Engineer: How does a minibinder grip a site that mixes a strand's backbone hydrogen-bonding groups with charged, polar and greasy side chains? The target is a YbjN domain-containing protein from Corynebacterium.

Its sequence is: MVQVTTAPRSPIPDTEVSPATPQRVAELLDAEGLQYRLESAPTSSSEQPDTIVRTGFINAAIALSFDRDHLICDSMWRGEVPKSEAPRVLGAVNEWNQTQYMPTLRFFENSAGEGHLTISAHRQINVEHGLSRNQIGAFVMSSLDGILRSYEWIEGQFPDLVTWEEHHNE

The 86-residue starting binder is: SKPGHTFRLEFTPTRKGGKPLREIKLTVTDENGNVDSVTVKMIFDSNEEMLKPENIKKKLEEELKKHPDNEVLKEMIKFFEDLFFN

The two are predicted to dock like this:
């Protein structure tokens, strides 16, 4: 089917496939009006710069990074989960992952004396052969949306851990 | 980086007839900044098996039998037990 009116729904025409880079992710975030910062990650080797694109929302820290042939969208939910809640966290993460295509929810513990569990959401896409502008946009924006939806669902499971919102009585 | 550990539990979601996969990683950093890590990938017969901590523990113990002197793996099992069985 040949048509001009069914081109990408973005008001900006798509581009040819080319290497995906942190700068192209940043350009996408700029076009969407989203704040971000670029951070150089320490690297033990690599002639390639390890630039991380960081963005976030009131309840989520988000990092877009590149690892070999993948563009990775990782995030950390702001809530701090007591370790005693581990069985509930496992159940919630398992339920989300069984019923939703993305993102993948997971959790981890970092020791620093008395730690807590952190819930995170993960998504990635193979970029070995590059991406077009609209492919980058689709991946990034759907990943941000999915992450926020998953954290909204988590906040429903653990409402006592949502400590950053004001209560409104009107 | 500071001494400590990162214990991570995650799944790969099952797709189109694939068996459920779970991955657990422990990373340990000593006082000199040296990092050691273990990643255990587990395949289960069903989602129901994968969801239960006792079945995950069994897979970790099977992995330890293959590598009985792996100290990071022993520590991973200890962290897992402390989290779910203590």
């Amino acid at each position: 089917m040949v048509q001009v009116t069914t081109a990408p729904r973005s008001p900006i025409p798509d581009t040819e496939v080319s290497p995906a880079t942190p700068q192209r992710v940043a350009e996408l975030l700029d076009a969407e009006g989203l704040q971000y910062r670029l951070e150089s990650a320490p690297t033990s080797s690599s002639e390639q710069p390890d630039t991380i694109v960081r963005t976030g929302f009131i309840n989520a820290a988000i990092a877009l990074s590149f690892d070999r042939d993948h563009l990775i969208c990782d995030s950390m939910w702001r809530g701090e989960v007591p370790k005693s809640e581990a069985p509930r966290v496992l159940g919630a993460v398992n339920e989300w992952n069984q019923t939703q295509y993305m993102p993948t929810l997971r959790f981890f513990e970092n020791s620093a004396g008395e730690g807590h569990l952190t819930i995170s959401a993960h998504r990635q896409i193979n970029v070995e052969h590059g991406l077009s502008r609209n492919q980058i946009g689709a991946f990034v924006m759907s990943s941000l949306d999915g992450i926020l939806r998953s954290y909204e669902w988590i906040e429903g499971q653990f409402p006592d851990l949502v400590t950053w919102e004001e209560h409104h009585n009107e | 980086s500071k001494p400590g550990h990162t214990f991570r539990l995650e799944f790969t979601p099952t797709r189109k007839g694939g068996k459920p996969l779970r991955e657990i990683k422990l990373t340990v950093t000593d006082e000199n900044g040296n990092v050691d890590s273990v990643t255990v990938k587990m395949i289960f017969d069903s989602n129901e098996e994968m969801l239960k901590p006792e079945n995950i523990k069994k897979k970790l113990e099977e992995e330890l039998k293959k590598h009985p002197d792996n100290e990071v793996l022993k520590e991973m099992i200890k962290f897992f037990e402390d989290l779910f069985f203590n």

Analyst: Polar groups that give up water need new partners, while nonpolar ones need close packing. All the structures and binding outcomes here are computed, not measured.

Engineer: What does F7M do in the binder's first strand?

Analyst: Predicted affinity decreases. Binder Phe7 only grazes target Glu109, and the mutant has no reliable bound structure. So faint a contact doesn't explain the loss. The starting design remains the template, the best so far, on which each mutant is built.

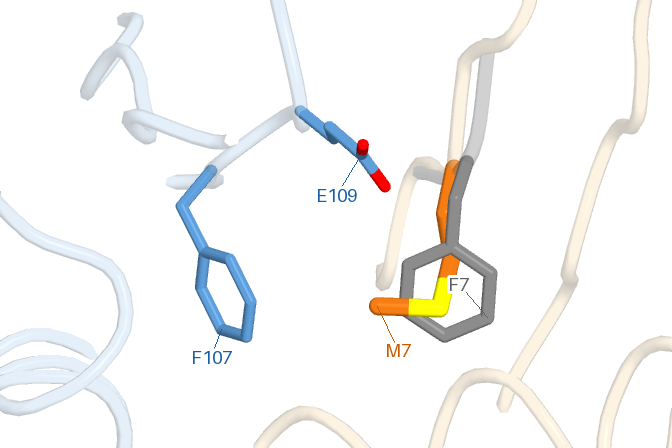
F7M is shown with the old side chain gray, the new one orange, and target Phe107 and Glu109 blue. These views use one predicted model apiece and draw its polar contacts as dashes; the discussion ignores those that don't recur across predictions.

Engineer: And H5D, in a binder loop?

Analyst: It ranks higher and becomes the template. Neither histidine nor aspartate keeps a steady hold on the target. Elsewhere, binder Phe7 settles against target Glu109, Asn110 and Ser111, while binder Arg22 loses its hydrogen bond to target Asn94. The benefit may be indirect.

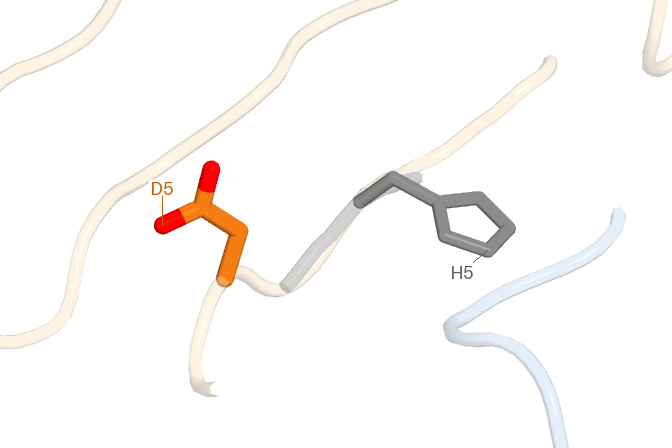
H5D is shown with the old binder laid onto the new pose.

Engineer: What about E10K, in the first strand?

Analyst: The modelled interaction gets much weaker, with no dependable pose. Binder Glu10 lies against target Arg106 and Phe108 and forms a salt bridge with that arginine. Lysine probably turns attraction into repulsion.

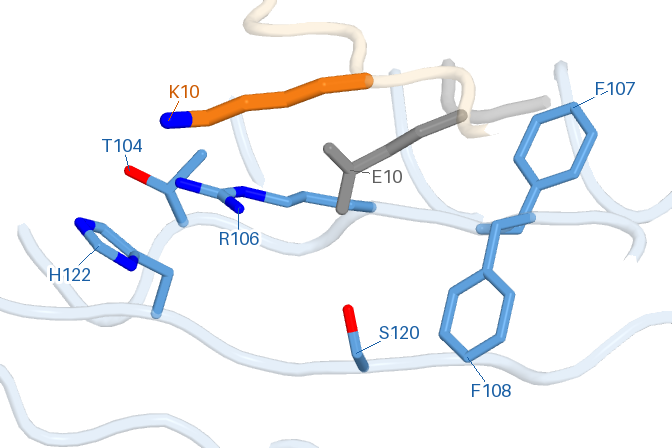
E10K is laid onto the earlier pose near target Arg106, Phe107 and Phe108.

Engineer: Suppose that strand takes F7Q and F11L together?

Analyst: Predicted binding is greatly reduced, and the binder's placement becomes uncertain. Binder Phe7 and Phe11 make backbone hydrogen bonds with target Ser111 and Phe107, respectively, and rest against them. Losing both rings may loosen this strand pairing, but neither swap can be blamed alone.

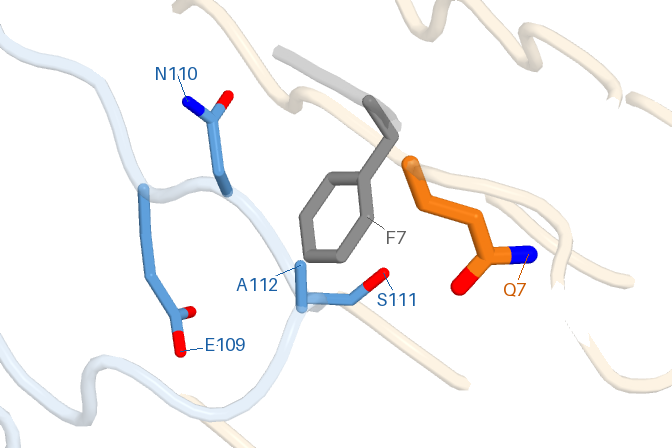
F7Q appears beside target Glu109, Asn110 and Ser111.

Engineer: How does E10L fare?

Analyst: Predicted affinity is lower. Leucine still touches target Arg106 but loses the salt bridge and the Phe108 contact. Binder Phe7 and Leu51 also lose some packing, although Arg22 regains its hydrogen bond. Removing the charge apparently costs less than reversing it.

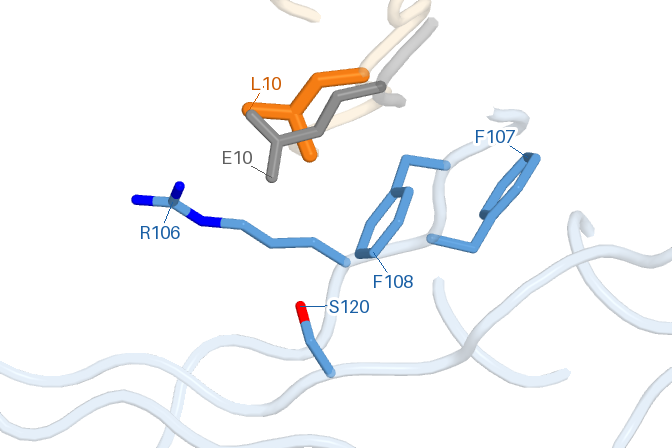
E10L appears with target Arg106, Phe107 and Phe108.

Engineer: What about F7Y with F79R, in the binder's third helix?

Analyst: Predicted affinity increases, and both swaps enter the template. Binder Tyr7 keeps the ring's packing and backbone pairing while adding hydrogen bonds to target Glu109 and Ser111. Binder Arg79 brushes Glu109, whereas Phe79 has no lasting target contact. The added bonds plausibly help, though the swaps' contributions aren't separated.

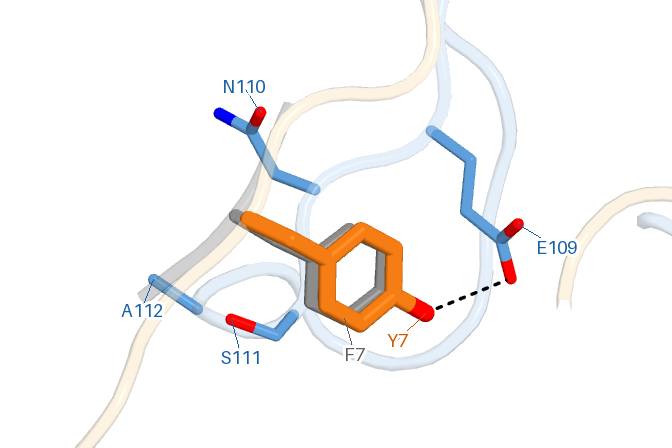
F7Y is drawn with target Glu109, Asn110 and Ser111.

Engineer: And R8I in the first strand, with G17R in a loop?

Analyst: That mutant ranks far lower and has no trustworthy pose. In the template, binder Arg8 lies against target Phe108, and binder Gly17 just reaches target Gln98. Branched isoleucine may fit the ring poorly, or the loop may need glycine's flexibility.

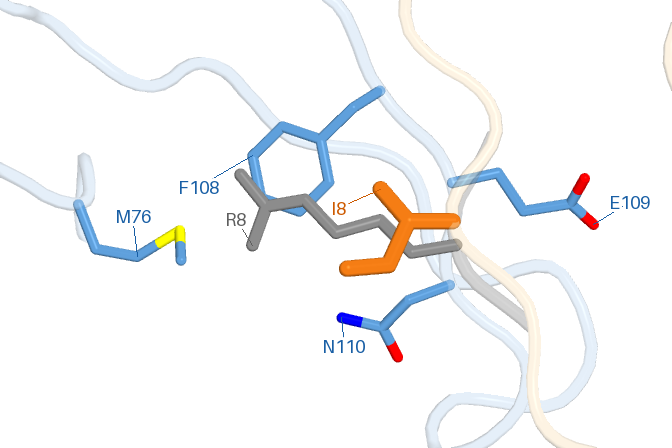
R8I is shown near target Met76, Phe108 and Asn110.

Engineer: What follows from K16V in the first strand and I56W in the second helix?

Analyst: Predicted affinity decreases sharply. Binder Lys16 pairs its backbone with target Asn97 and contacts Gln98, Gln100 and Tyr101; valine keeps none of this. Binder Trp56 meets target Leu90 more fully than isoleucine does, and binder Pro13 gains packing against Asn97. The lost contacts may outweigh these gains, or tryptophan's bulk may itself hurt.

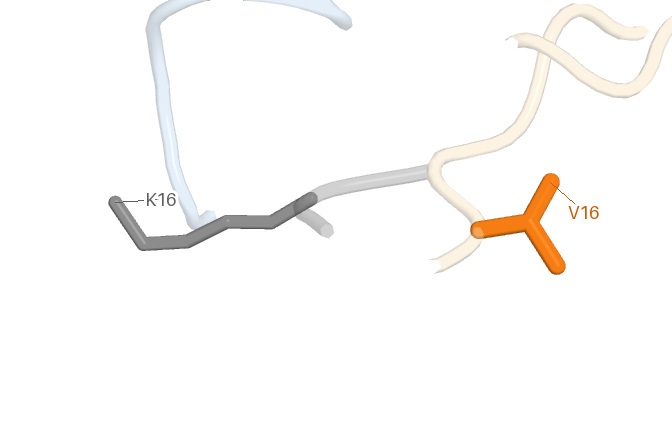
K16V is shown with the old binder superimposed on the new pose.

Engineer: Does M50L, in the first helix, matter?

Analyst: The modelled interaction gets weaker. Binder Met50 rests against target Asn94, whereas leucine only skims Asn94 and Leu90. Methionine's longer, flexible chain probably reaches the target helix better.

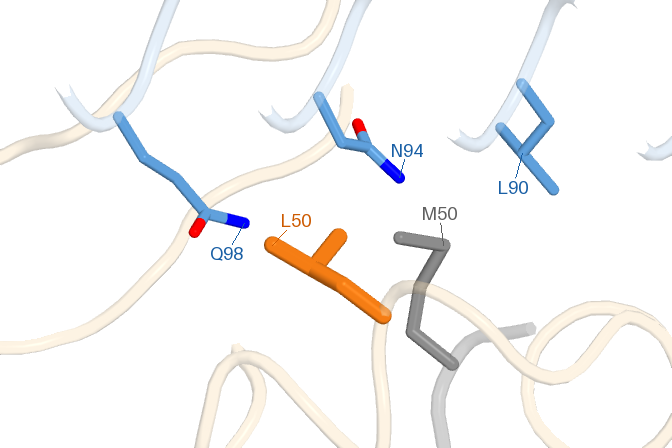
M50L appears with target Leu90, Asn94 and Gln98.

Engineer: How about P13Q in the first strand with N47T in the first helix?

Analyst: Predicted binding is essentially unchanged, so the template stays. Binder Pro13 contacts target Val93 and Asn94 and has a backbone hydrogen bond to Asn97; glutamine instead touches and hydrogen-bonds Asn94 alone. Binder Asn47 bonds to target Asn94 and Gln98, while threonine engages only Gln98. Gains and losses may cancel.

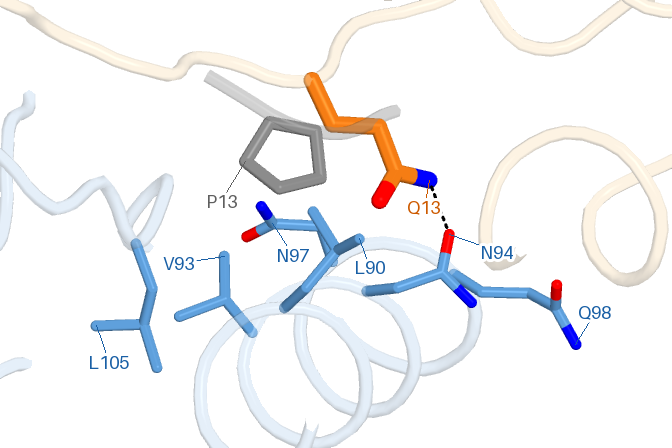
P13Q is drawn near target Val93, Asn94 and Asn97.

Engineer: What does R8F do?

Analyst: It ranks lower. Binder Phe8 keeps arginine's contact with target Phe108 and adds Asn110, which binder Tyr7 stops touching. Binder Pro13 gains packing on target Asn97. These contacts don't clearly explain the loss, though arginine's charge may suit the Phe108 ring.

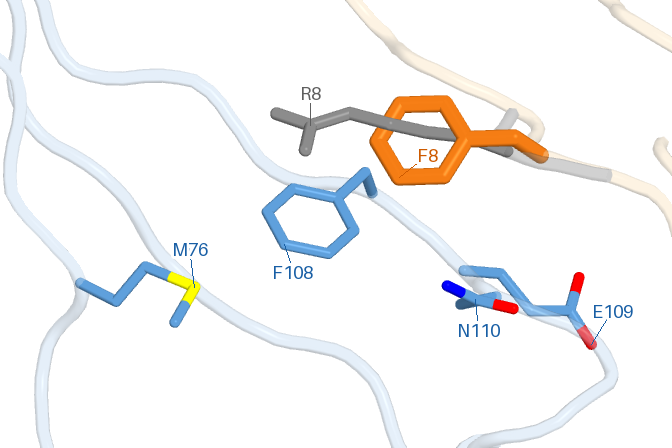
R8F appears beside target Phe108, Glu109 and Asn110.

Engineer: And F11I?

Analyst: Predicted binding is reduced. Like phenylalanine, binder Ile11 packs against target Phe107 and pairs with its backbone. The contacts leave the difference unexplained, although a flat ring may fit more snugly.

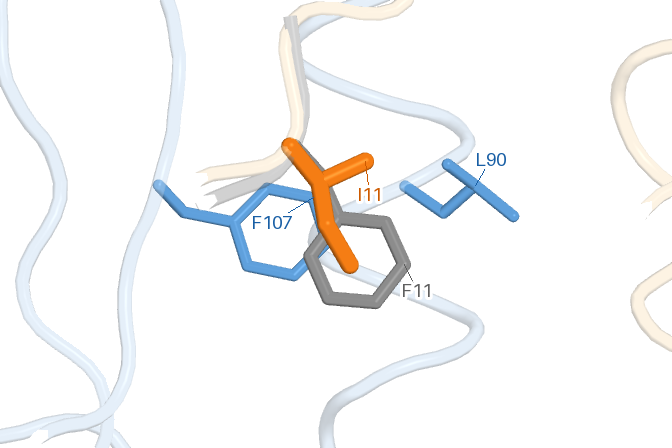
F11I is shown with target Leu90 and Phe107.

Engineer: What happens with E10R?

Analyst: Predicted affinity is far lower, and no convincing complex emerges. As with lysine, a positive side chain replaces the salt-bridge partner of target Arg106, which again suggests repulsion.

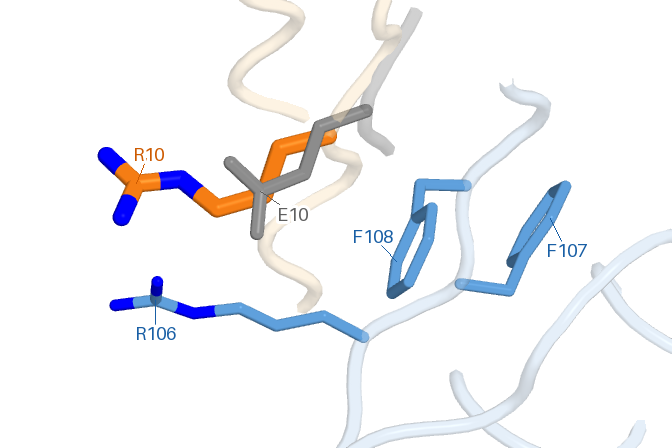
E10R is laid onto the earlier pose beside target Arg106, Phe107 and Phe108.

Engineer: How does P20Q, in the second strand, compare?

Analyst: It ranks about the same and isn't kept. Binder Pro20 lightly touches target Asn94 and Gln98, while glutamine hydrogen-bonds to Gln98. That bond may merely replace one with water.

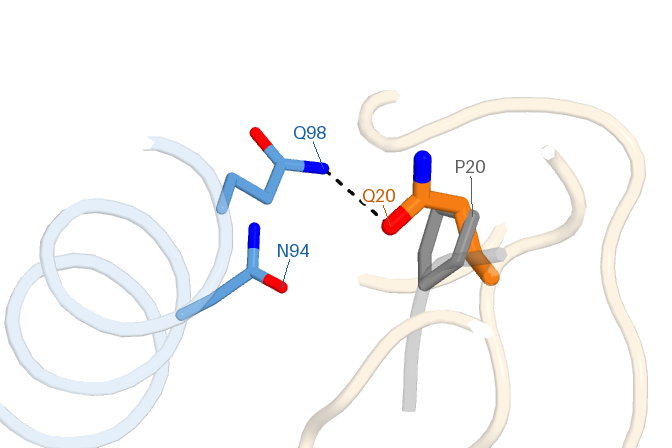
P20Q appears near target Asn94 and Gln98.

Engineer: And R22L, in that same strand?

Analyst: The modelled interaction gets much stronger, making this the template. Binder Arg22 has no persistent target contact by now, and leucine only grazes target Leu90. That hardly explains so large a gain. Removing a charge near a greasy patch, or steadying the binder's fold, might contribute.

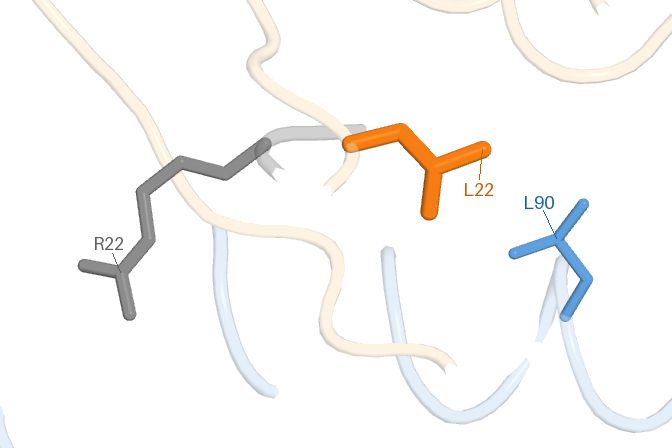
R22L is drawn with target Leu90.

Engineer: What about Y7T with T14L, both in the first strand?

Analyst: Predicted binding is roughly unchanged, and neither swap is kept. Binder Thr7 loses tyrosine's packing and its bond to target Glu109, but keeps the backbone pairing with Ser111 and adds a hydrogen bond there. Binder Leu14 retains threonine's backbone bond to target Gln98. Possibly compensating, binder Arg8 bonds to target Asn110, and binder Arg79 gains a salt bridge and a hydrogen bond with Glu109.

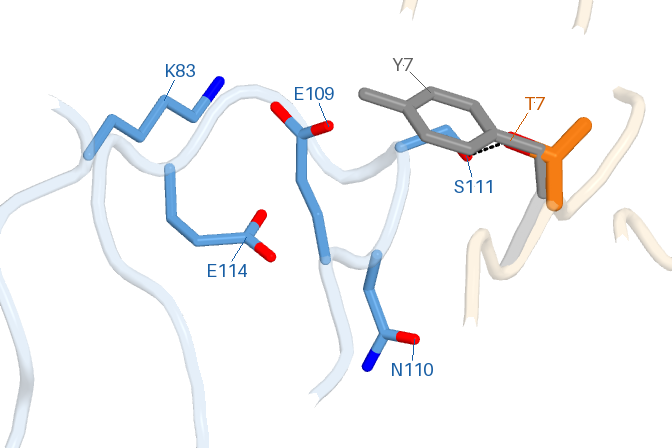
Y7T appears with target Glu109, Asn110 and Ser111.

Engineer: Which design is best overall?

Analyst: The template carrying H5D, F7Y, R22L and F79R, which ranks far higher than the start and has a confidently predicted interface.

Its sequence is: SKPGDTYRLEFTPTRKGGKPLLEIKLTVTDENGNVDSVTVKMIFDSNEEMLKPENIKKKLEEELKKHPDNEVLKEMIKRFEDLFFN

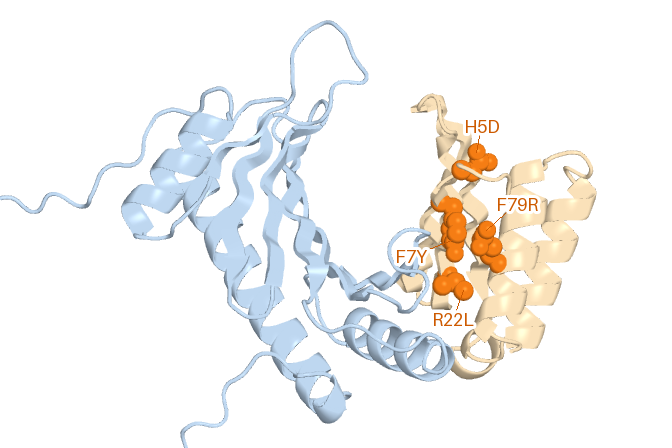
The final complex shows the target pale blue, the binder pale orange, and side chains differing from the start as orange spheres.

Engineer: So what does this target want from a binder?

Analyst: The predictions favor a strand whose backbone pairs with target Ser111, Glu109 and Phe107 through binder positions 7, 9 and 11. Along it, they prefer glutamate at 10 for target Arg106, arginine at 8 for Phe108, and phenylalanine at 11 for Phe107. Tyrosine suits position 7, though threonine alongside T14L does about as well.

Against the target helix, binder Pro13, Leu51 and Phe84 provide nonpolar cover for Leu90, binder Leu83 meets Ala86, and binder Asn47 and Met50 engage Asn94. Leucine at 22 and aspartate at 5 are favored despite little or no direct contact.

The predictions argue strongly against positive charge at binder position 10, and also against leucine at 10 or 50, methionine at 7, phenylalanine at 8 and isoleucine at 11. F7Q with F11L, R8I with G17R, and K16V with I56W are strongly disfavored as pairs. An extra contact alone doesn't ensure higher predicted affinity.